A phenylalanine in a loop of the target, cytochrome c from Neisseria lisongii, is the landmark of this binding site: side chains from three strands of a 78-residue minibinder converge on it.

Target sequence: MNKYCLSALLLCMIAGCSGQDRAEEPADFQTASAQQTEWSVGEQIYQTNCAACHGTNGEGKGDNFPPLAQSDYIAGKPQAVIQAMVKGINGKITVNGKTYDNFMPASVLNDEDTAQVTNYIINRLNNGNSNISAAEVAAERSK

Starting binder: MPKVEIEIAQARRNEKGKVSVFLRYRPKNGSKVHYNVFFVFDKKGELEEEGVLEIQEEHYDELFEIAYELYKEYKENQ

Backbone model:
Amino acid sequence: MNKYCLSALLLCMIAGCSGQDRAEEPADFQTASAQQTEWSVGEQIYQTNCAACHGTNGEGKGDNFPPLAQSDYIAGKPQAVIQAMVKGINGKITVNGKTYDNFMPASVLNDEDTAQVTNYIINRLNNGNSNISAAEVAAERSK
Amino acid sequence: MPKVEIEIAQARRNEKGKVSVFLRYRPKNGSKVHYNVFFVFDKKGELEEEGVLEIQEEHYDELFEIAYELYKEYKENQ
């Protein structure tokens, strides 16, 4: 119950708290309001369009939805992510040694949103440094 | 009365008789946001897996009913 006094003091804590620079990652950042205001465009697209199947953290689900995080299919391969999104996947793929045999529909996201979520998937979920542009998505779509 | 608007509905039956159903929908609650859900039915028609977030639970029954109708349509073909 004493923590709930501090919940009422969240207004005071965040007002007097100095964790605004890089400390946004710690416990203070875990509040729902911080989450709502700190998501990048790529993360917002991911949570709205991808997380239902692939998990909020890209962990995958069961035998039908492969992981997007820490994935040998994805890490360092932004073009593979773009192709999966613009053309969909139909049939068997192997991810981290496990075979998945389902379909993933082609995305209806535009090129800019596709670029943003591709960069999020590569960078935040696979420790990469992709900087895919909408033009690069358009080039992949043409192939 | 439907509480969701379906933008995209797709289903596929694989060679083993599994039917996967993808729905993209918008809640009819003033929201402009579309969400994706996915239902996987095994060859016996039992739900094997679902791609649904907990925040979508309000519309789950309607989405499942829509998905099951597509399963019935696709279990014989495709």

That residue is target F103. The binder's sheet also meets a second target loop, carrying N64 and F65, and a helical stretch from target T48 to C53. All structures and outcomes described here come from computation, and none has been checked by experiment. Each trial alters the incumbent, the best design so far.

## Trial 1: F22A

Binder F22, on the second strand, rests against target F103 and P105. With alanine in its place, predicted affinity is lower, and the starting design stands. Alanine still reaches both partners, but probably covers them less fully than a ring does. Binder R24 and N36 also lose their hydrogen bonds to target N49.

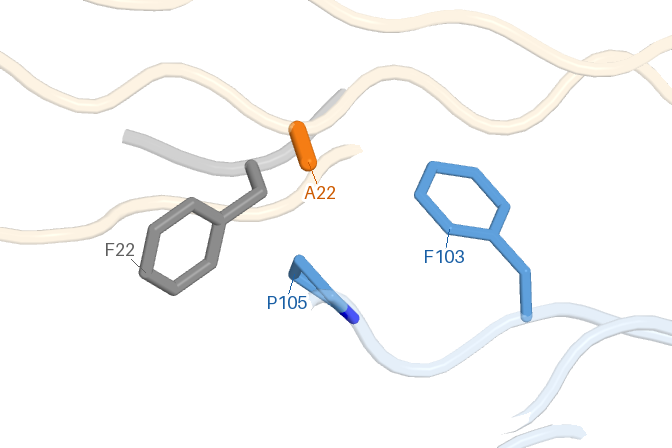
F22A beside target F103 and P105, with the old side chain gray, the new one orange and target residues blue. Throughout, dashed lines are the polar contacts of just the one model drawn; the discussion ignores those that don't recur across predictions.

## Trial 2: R12W, N14S and F38L

Binder R12 hydrogen-bonds to target N90 and touches F103, while binder N14 grazes target D101. Binder F38 lies among target C53, F65, N102 and F103. The predicted effect of replacing all three is strongly negative, and the set is dropped. The variant cannot be placed reliably on the target, so there are no new contacts to interpret and no single replacement to blame.

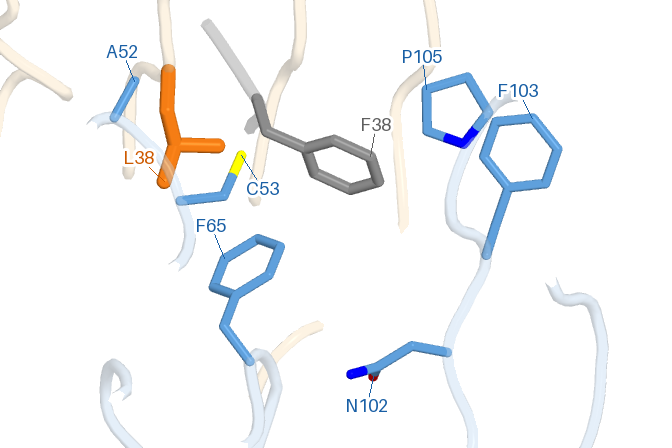
F38L with target A52, C53, F65, N102, F103 and P105.

## Trial 3: E49M

On the fourth strand, binder E49 lies along target K61, N64 and F65 and hydrogen-bonds to N64. Methionine here is expected to reduce affinity and is not kept. It touches the same residues without the hydrogen bond, and binder K18 loses its own bond to target N64. This loop appears to need a polar partner as well as surface contact.

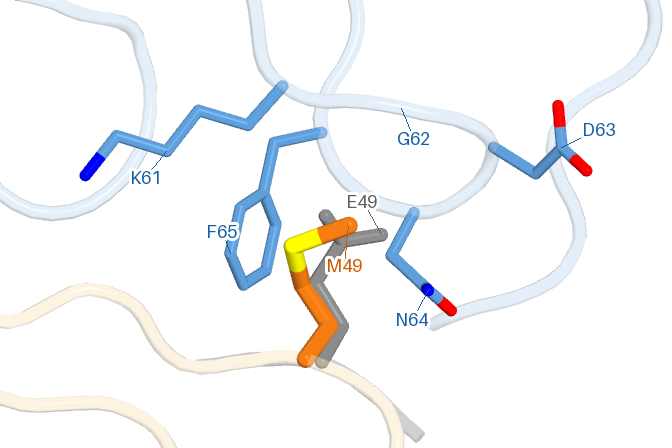
E49M against the target loop from K61 to F65.

## Trial 4: R12E, F22W and E49D

These replacements affect binder R12, which contacts target N90 and F103; binder F22, over target F103 and P105; and binder E49, beside target K61, N64 and F65. Together they are predicted to be damaging, so the incumbent remains.

Each new side chain gives up a target partner: glutamate loses N90, tryptophan loses F103, and the shorter aspartate loses K61, although it still bonds to N64. Binder S20 also comes away from target F103. Any of these losses could contribute.

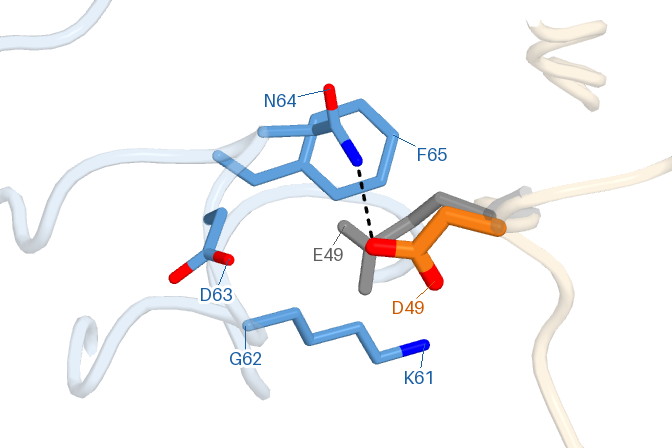
E49D near target K61, N64 and F65, with the old binder laid onto the new pose.

## Trial 5: F38M

Methionine replaces the third-strand ring of binder F38, which touches target C53, F65, N102 and F103. Predicted affinity is higher, and this variant becomes the incumbent. Of those partners, methionine keeps only F65 in this model, while binder V40 gains contact with the same target ring. The contacts alone do not explain the gain. Possibly a flexible nonpolar chain fits between the target loops more easily than a rigid ring.

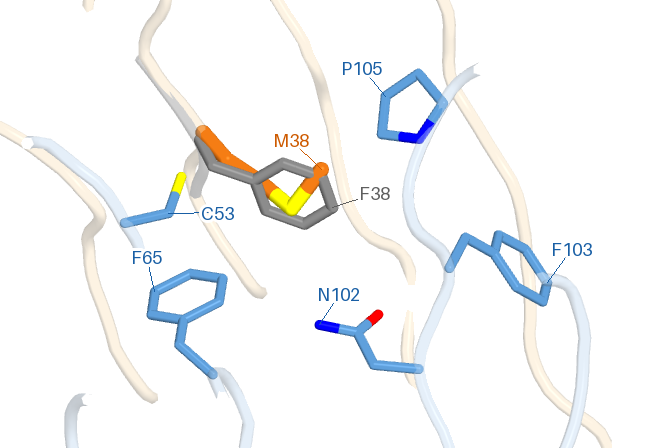
F38M among target C53, F65, N102, F103 and P105.

## Trial 6: E49Q, L53D and Y71R

In the incumbent, binder E49 hydrogen-bonds to the target backbone at G62 and N64 and to the N64 side chain. Binder L53 touches target A51 and A52, whereas Y71, in the binder's helix, makes no consistent contact. The combination is predicted to be advantageous, and all three replacements are carried forward with F38M.

Glutamine keeps the bonds to target N64 and exchanges the backbone bond at G62 for one at K61. An amide can both donate and accept hydrogen bonds, which may suit this loop. Binder D53 touches only target A52, and binder N36 gains a backbone pairing with target T48 and a bond to target N49. The benefit cannot be assigned to any one replacement.

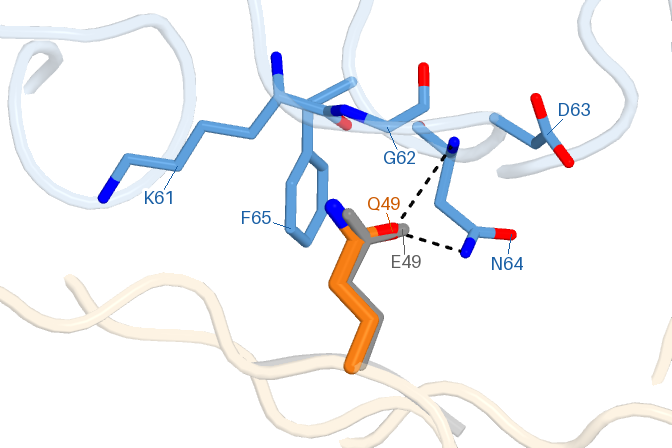
E49Q alongside target K61, G62, D63, N64 and F65.

## Trial 7: Q10E

Binder Q10, on the first strand, leans on target F103. Glutamate is predicted to be tolerated, with essentially no change in affinity, and the incumbent keeps glutamine. The contact persists, suggesting that it depends more on the shape these side chains share than on charge.

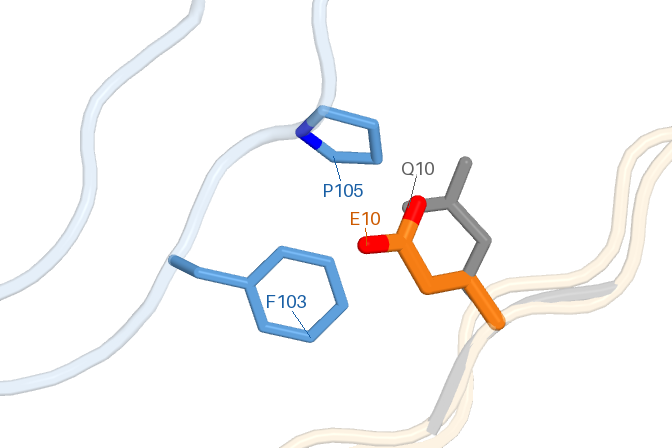
Q10E near target F103 and P105, with the old binder superimposed on the new pose.

## Trial 8: F64L

Binder F64 belongs to the helix and has no lasting contact with the target. The predicted effect of leucine is negative, and phenylalanine stays. Leucine does not engage the target either, but a hydrogen bond from binder N36 to target N49 disappears. The effect is presumably indirect, perhaps through the way the helix supports the sheet.

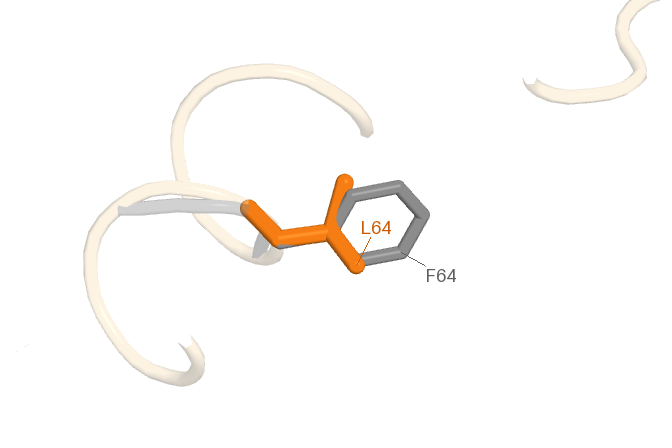
F64L in the binder, with no target residue close enough to be drawn.

## Trial 9: F22A

Binder F22, still against target F103 and P105, is now changed to alanine in a design containing M38 and Q49. Predicted affinity is again lower, so the ring is retained. This time alanine reaches only target P105, and binder N14 stops resting on target D101. The agreement between two backgrounds suggests that the ring's bulk matters.

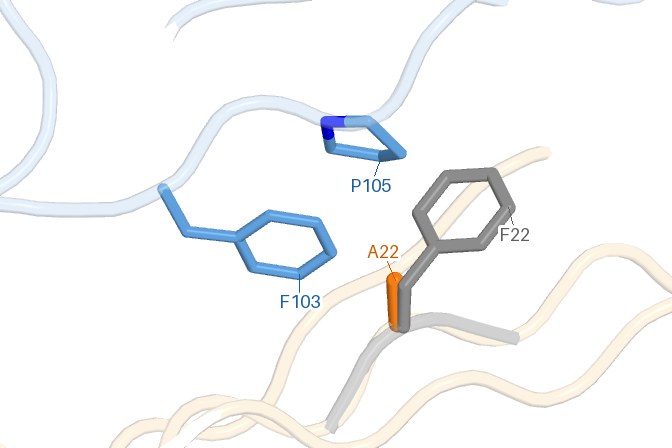
F22A with target F103 and P105, the old binder overlaid on the new pose.

## Trial 10: Y35L

On the third strand, binder Y35 sits against target T48. Replacement by leucine is expected to reduce affinity and is set aside. Leucine finds no stable partner, binder V33 also leaves target T48, and binder I8 leaves target V108. Binder R24 trades its bond to target N49 for one to the backbone of target A106. Tyrosine may help seat this whole side of the sheet.

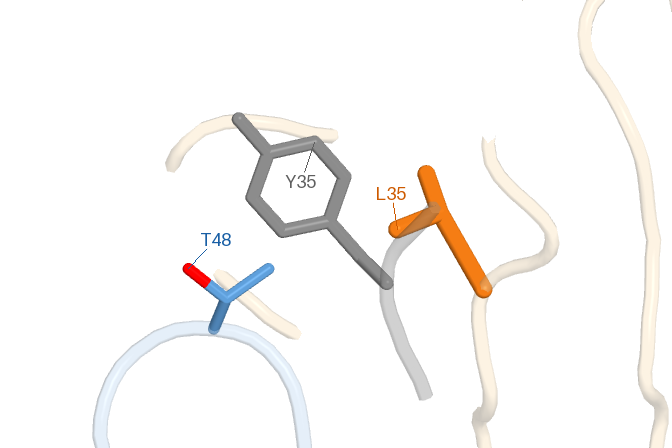
Y35L next to target T48.

## Trial 11: M38N

In the current incumbent, binder M38 touches both target F65 and F103. Asparagine is predicted to be damaging, and methionine remains. The new side chain reaches only target F65; binder Q10 also loses target F103, and binder E15 loses a salt bridge to target K92. A short polar amide is probably a poor match for the space between two aromatic rings.

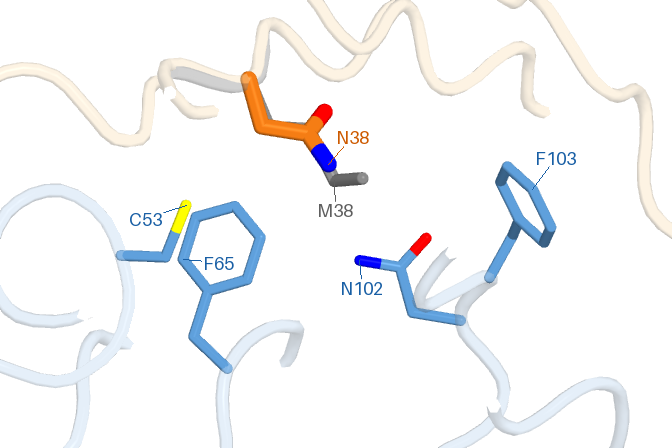
M38N amid target C53, F65, N102 and F103.

## Trial 12: S20T, F22W and Q49R

Binder S20 bonds to target N102 and touches F103, binder F22 covers target F103 and P105, and binder Q49 bonds to target K61 and N64. With all three replaced, predicted affinity is much lower, and the incumbent is unchanged.

Threonine preserves the contacts of serine. Tryptophan again misses target F103, and arginine lies against target K61 and F65 without any of glutamine's hydrogen bonds. Contacts from other binder residues to target T48, N49 and V108 also go. Tryptophan and arginine are the likelier causes, though neither is tested alone.

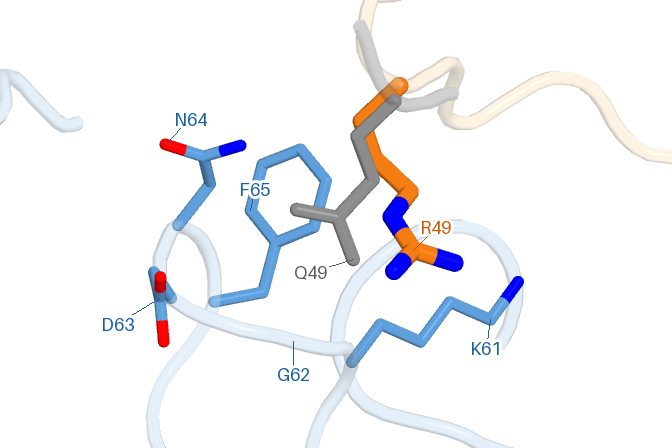
Q49R beside the target loop spanning K61 to F65.

## Trial 13: G51N

Binder G51, on the fourth strand, only brushes target A52, C53 and F65. Asparagine here is expected to reduce affinity sharply, so glycine is kept. The added side chain presses on target A52 and C53, while binder V33, Y35 and N36 all lose contacts with target T48. It seems to act as a wedge where glycine allows a close approach.

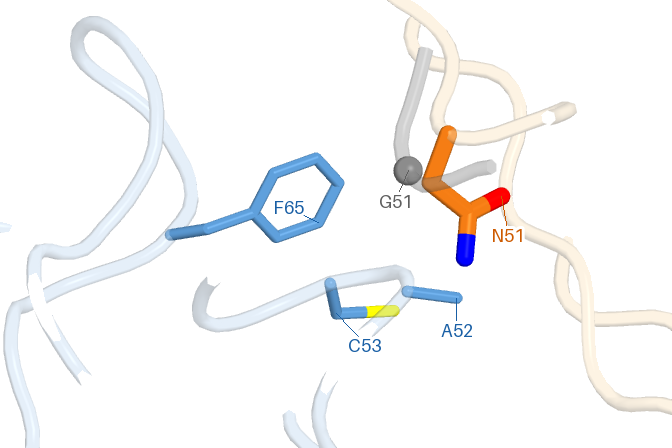
G51N facing target A52, C53 and F65.

## Trial 14: Y35F

This replacement removes only the hydroxyl from binder Y35, the neighbor of target T48. The predicted effect is negative, and tyrosine stays. Phenylalanine still touches target T48, but a backbone hydrogen bond from binder V52 to target K61 is lost. The hydroxyl appears to matter, although the contacts do not show how.

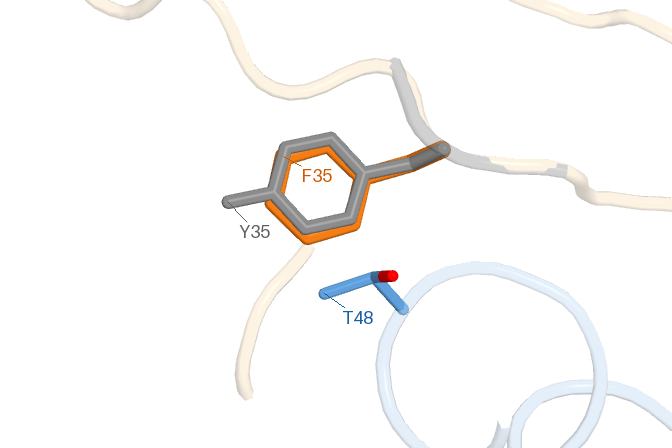
Y35F beside target T48.

## Trial 15: E15M, R24H and M38L

Binder E15, in a loop, forms a salt bridge with target K92 near the like-charged target D101. Binder R24 bonds to target N49 and touches V108, and binder M38 spans target F65 and F103. Replacing the three is predicted to be severely damaging, and none is adopted.

Binder M15 has no regular partner, histidine keeps target V108 but loses the hydrogen bond, and leucine touches target F65 and P105, missing F103. Binder F22 loses target F103 too, and binder V33 and N36 lose contacts with target T48. The cost may be spread over several sites.

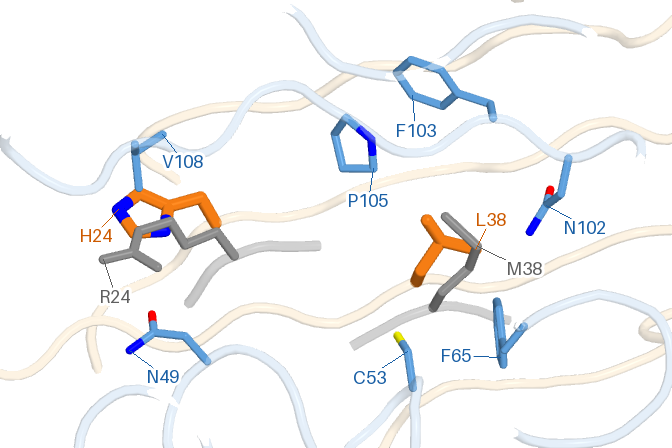
M38L and R24H with target N49, C53, F65, N102, F103, P105 and V108.

## Trial 16: F22A, Y35L and Q49E

The binder residues replaced are F22, over target F103 and P105; Y35, against target T48; and Q49, bonded to target K61 and N64. Predicted affinity is far lower, and the incumbent holds.

Alanine retains both partners and glutamate bonds to target G62 and N64, but leucine again fails to hold target T48, as does the backbone of binder N36. F22A and Y35L are each unfavorable alone, so their costs plausibly combine. The share due to Q49E is unknown.

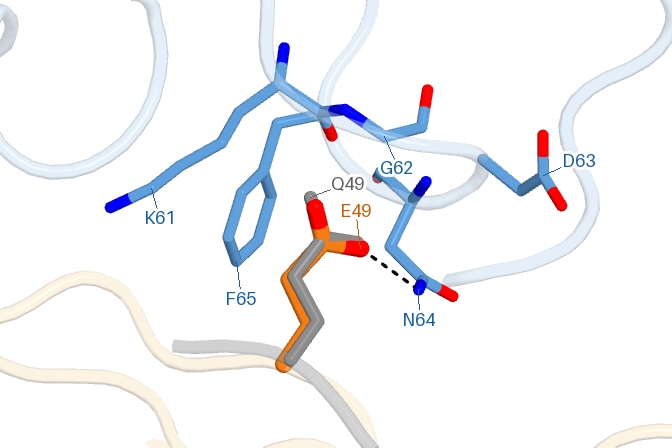
Q49E against target K61, G62, D63, N64 and F65.

## The resulting design

The best design is that of trial 6, carrying F38M, E49Q, L53D and Y71R. Its predicted affinity is much higher than that of the starting binder, and its interface is modelled with confidence.

Final binder: MPKVEIEIAQARRNEKGKVSVFLRYRPKNGSKVHYNVMFVFDKKGELEQEGVDEIQEEHYDELFEIAYELRKEYKENQ

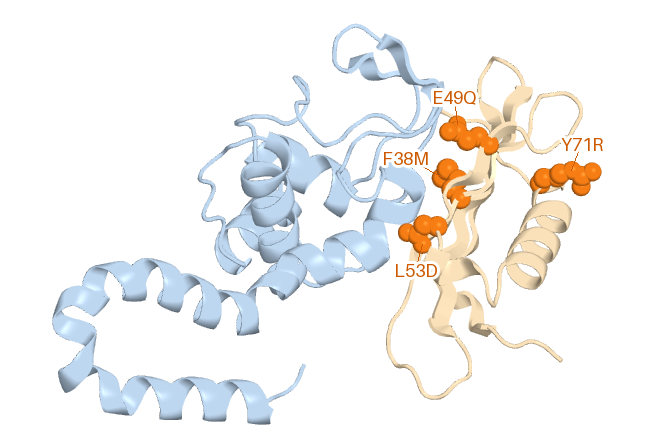
The final complex, with the target pale blue, the binder pale orange and side chains that differ from the start as orange spheres.

## What the target wants

The predictions favor nonpolar side chains of suitable size over target F65, F103 and P105. At binder position 22, phenylalanine is preferred to alanine, and tryptophan, tried only in combinations, misses target F103. At binder position 38, flexible methionine is preferred to phenylalanine or asparagine.

Around this patch, the models favor hydrogen bonding. Binder position 49 needs a partner for target N64 and the nearby backbone, a role that glutamine fills in the best design and that methionine and arginine do not. On the target's helical stretch, binder R24 and N36 bond to target N49, and binder Y35, best left as tyrosine, rests on target T48.

The predictions argue against adding bulk at binder G51 and against shrinking binder F64, even though the latter lies outside the interface.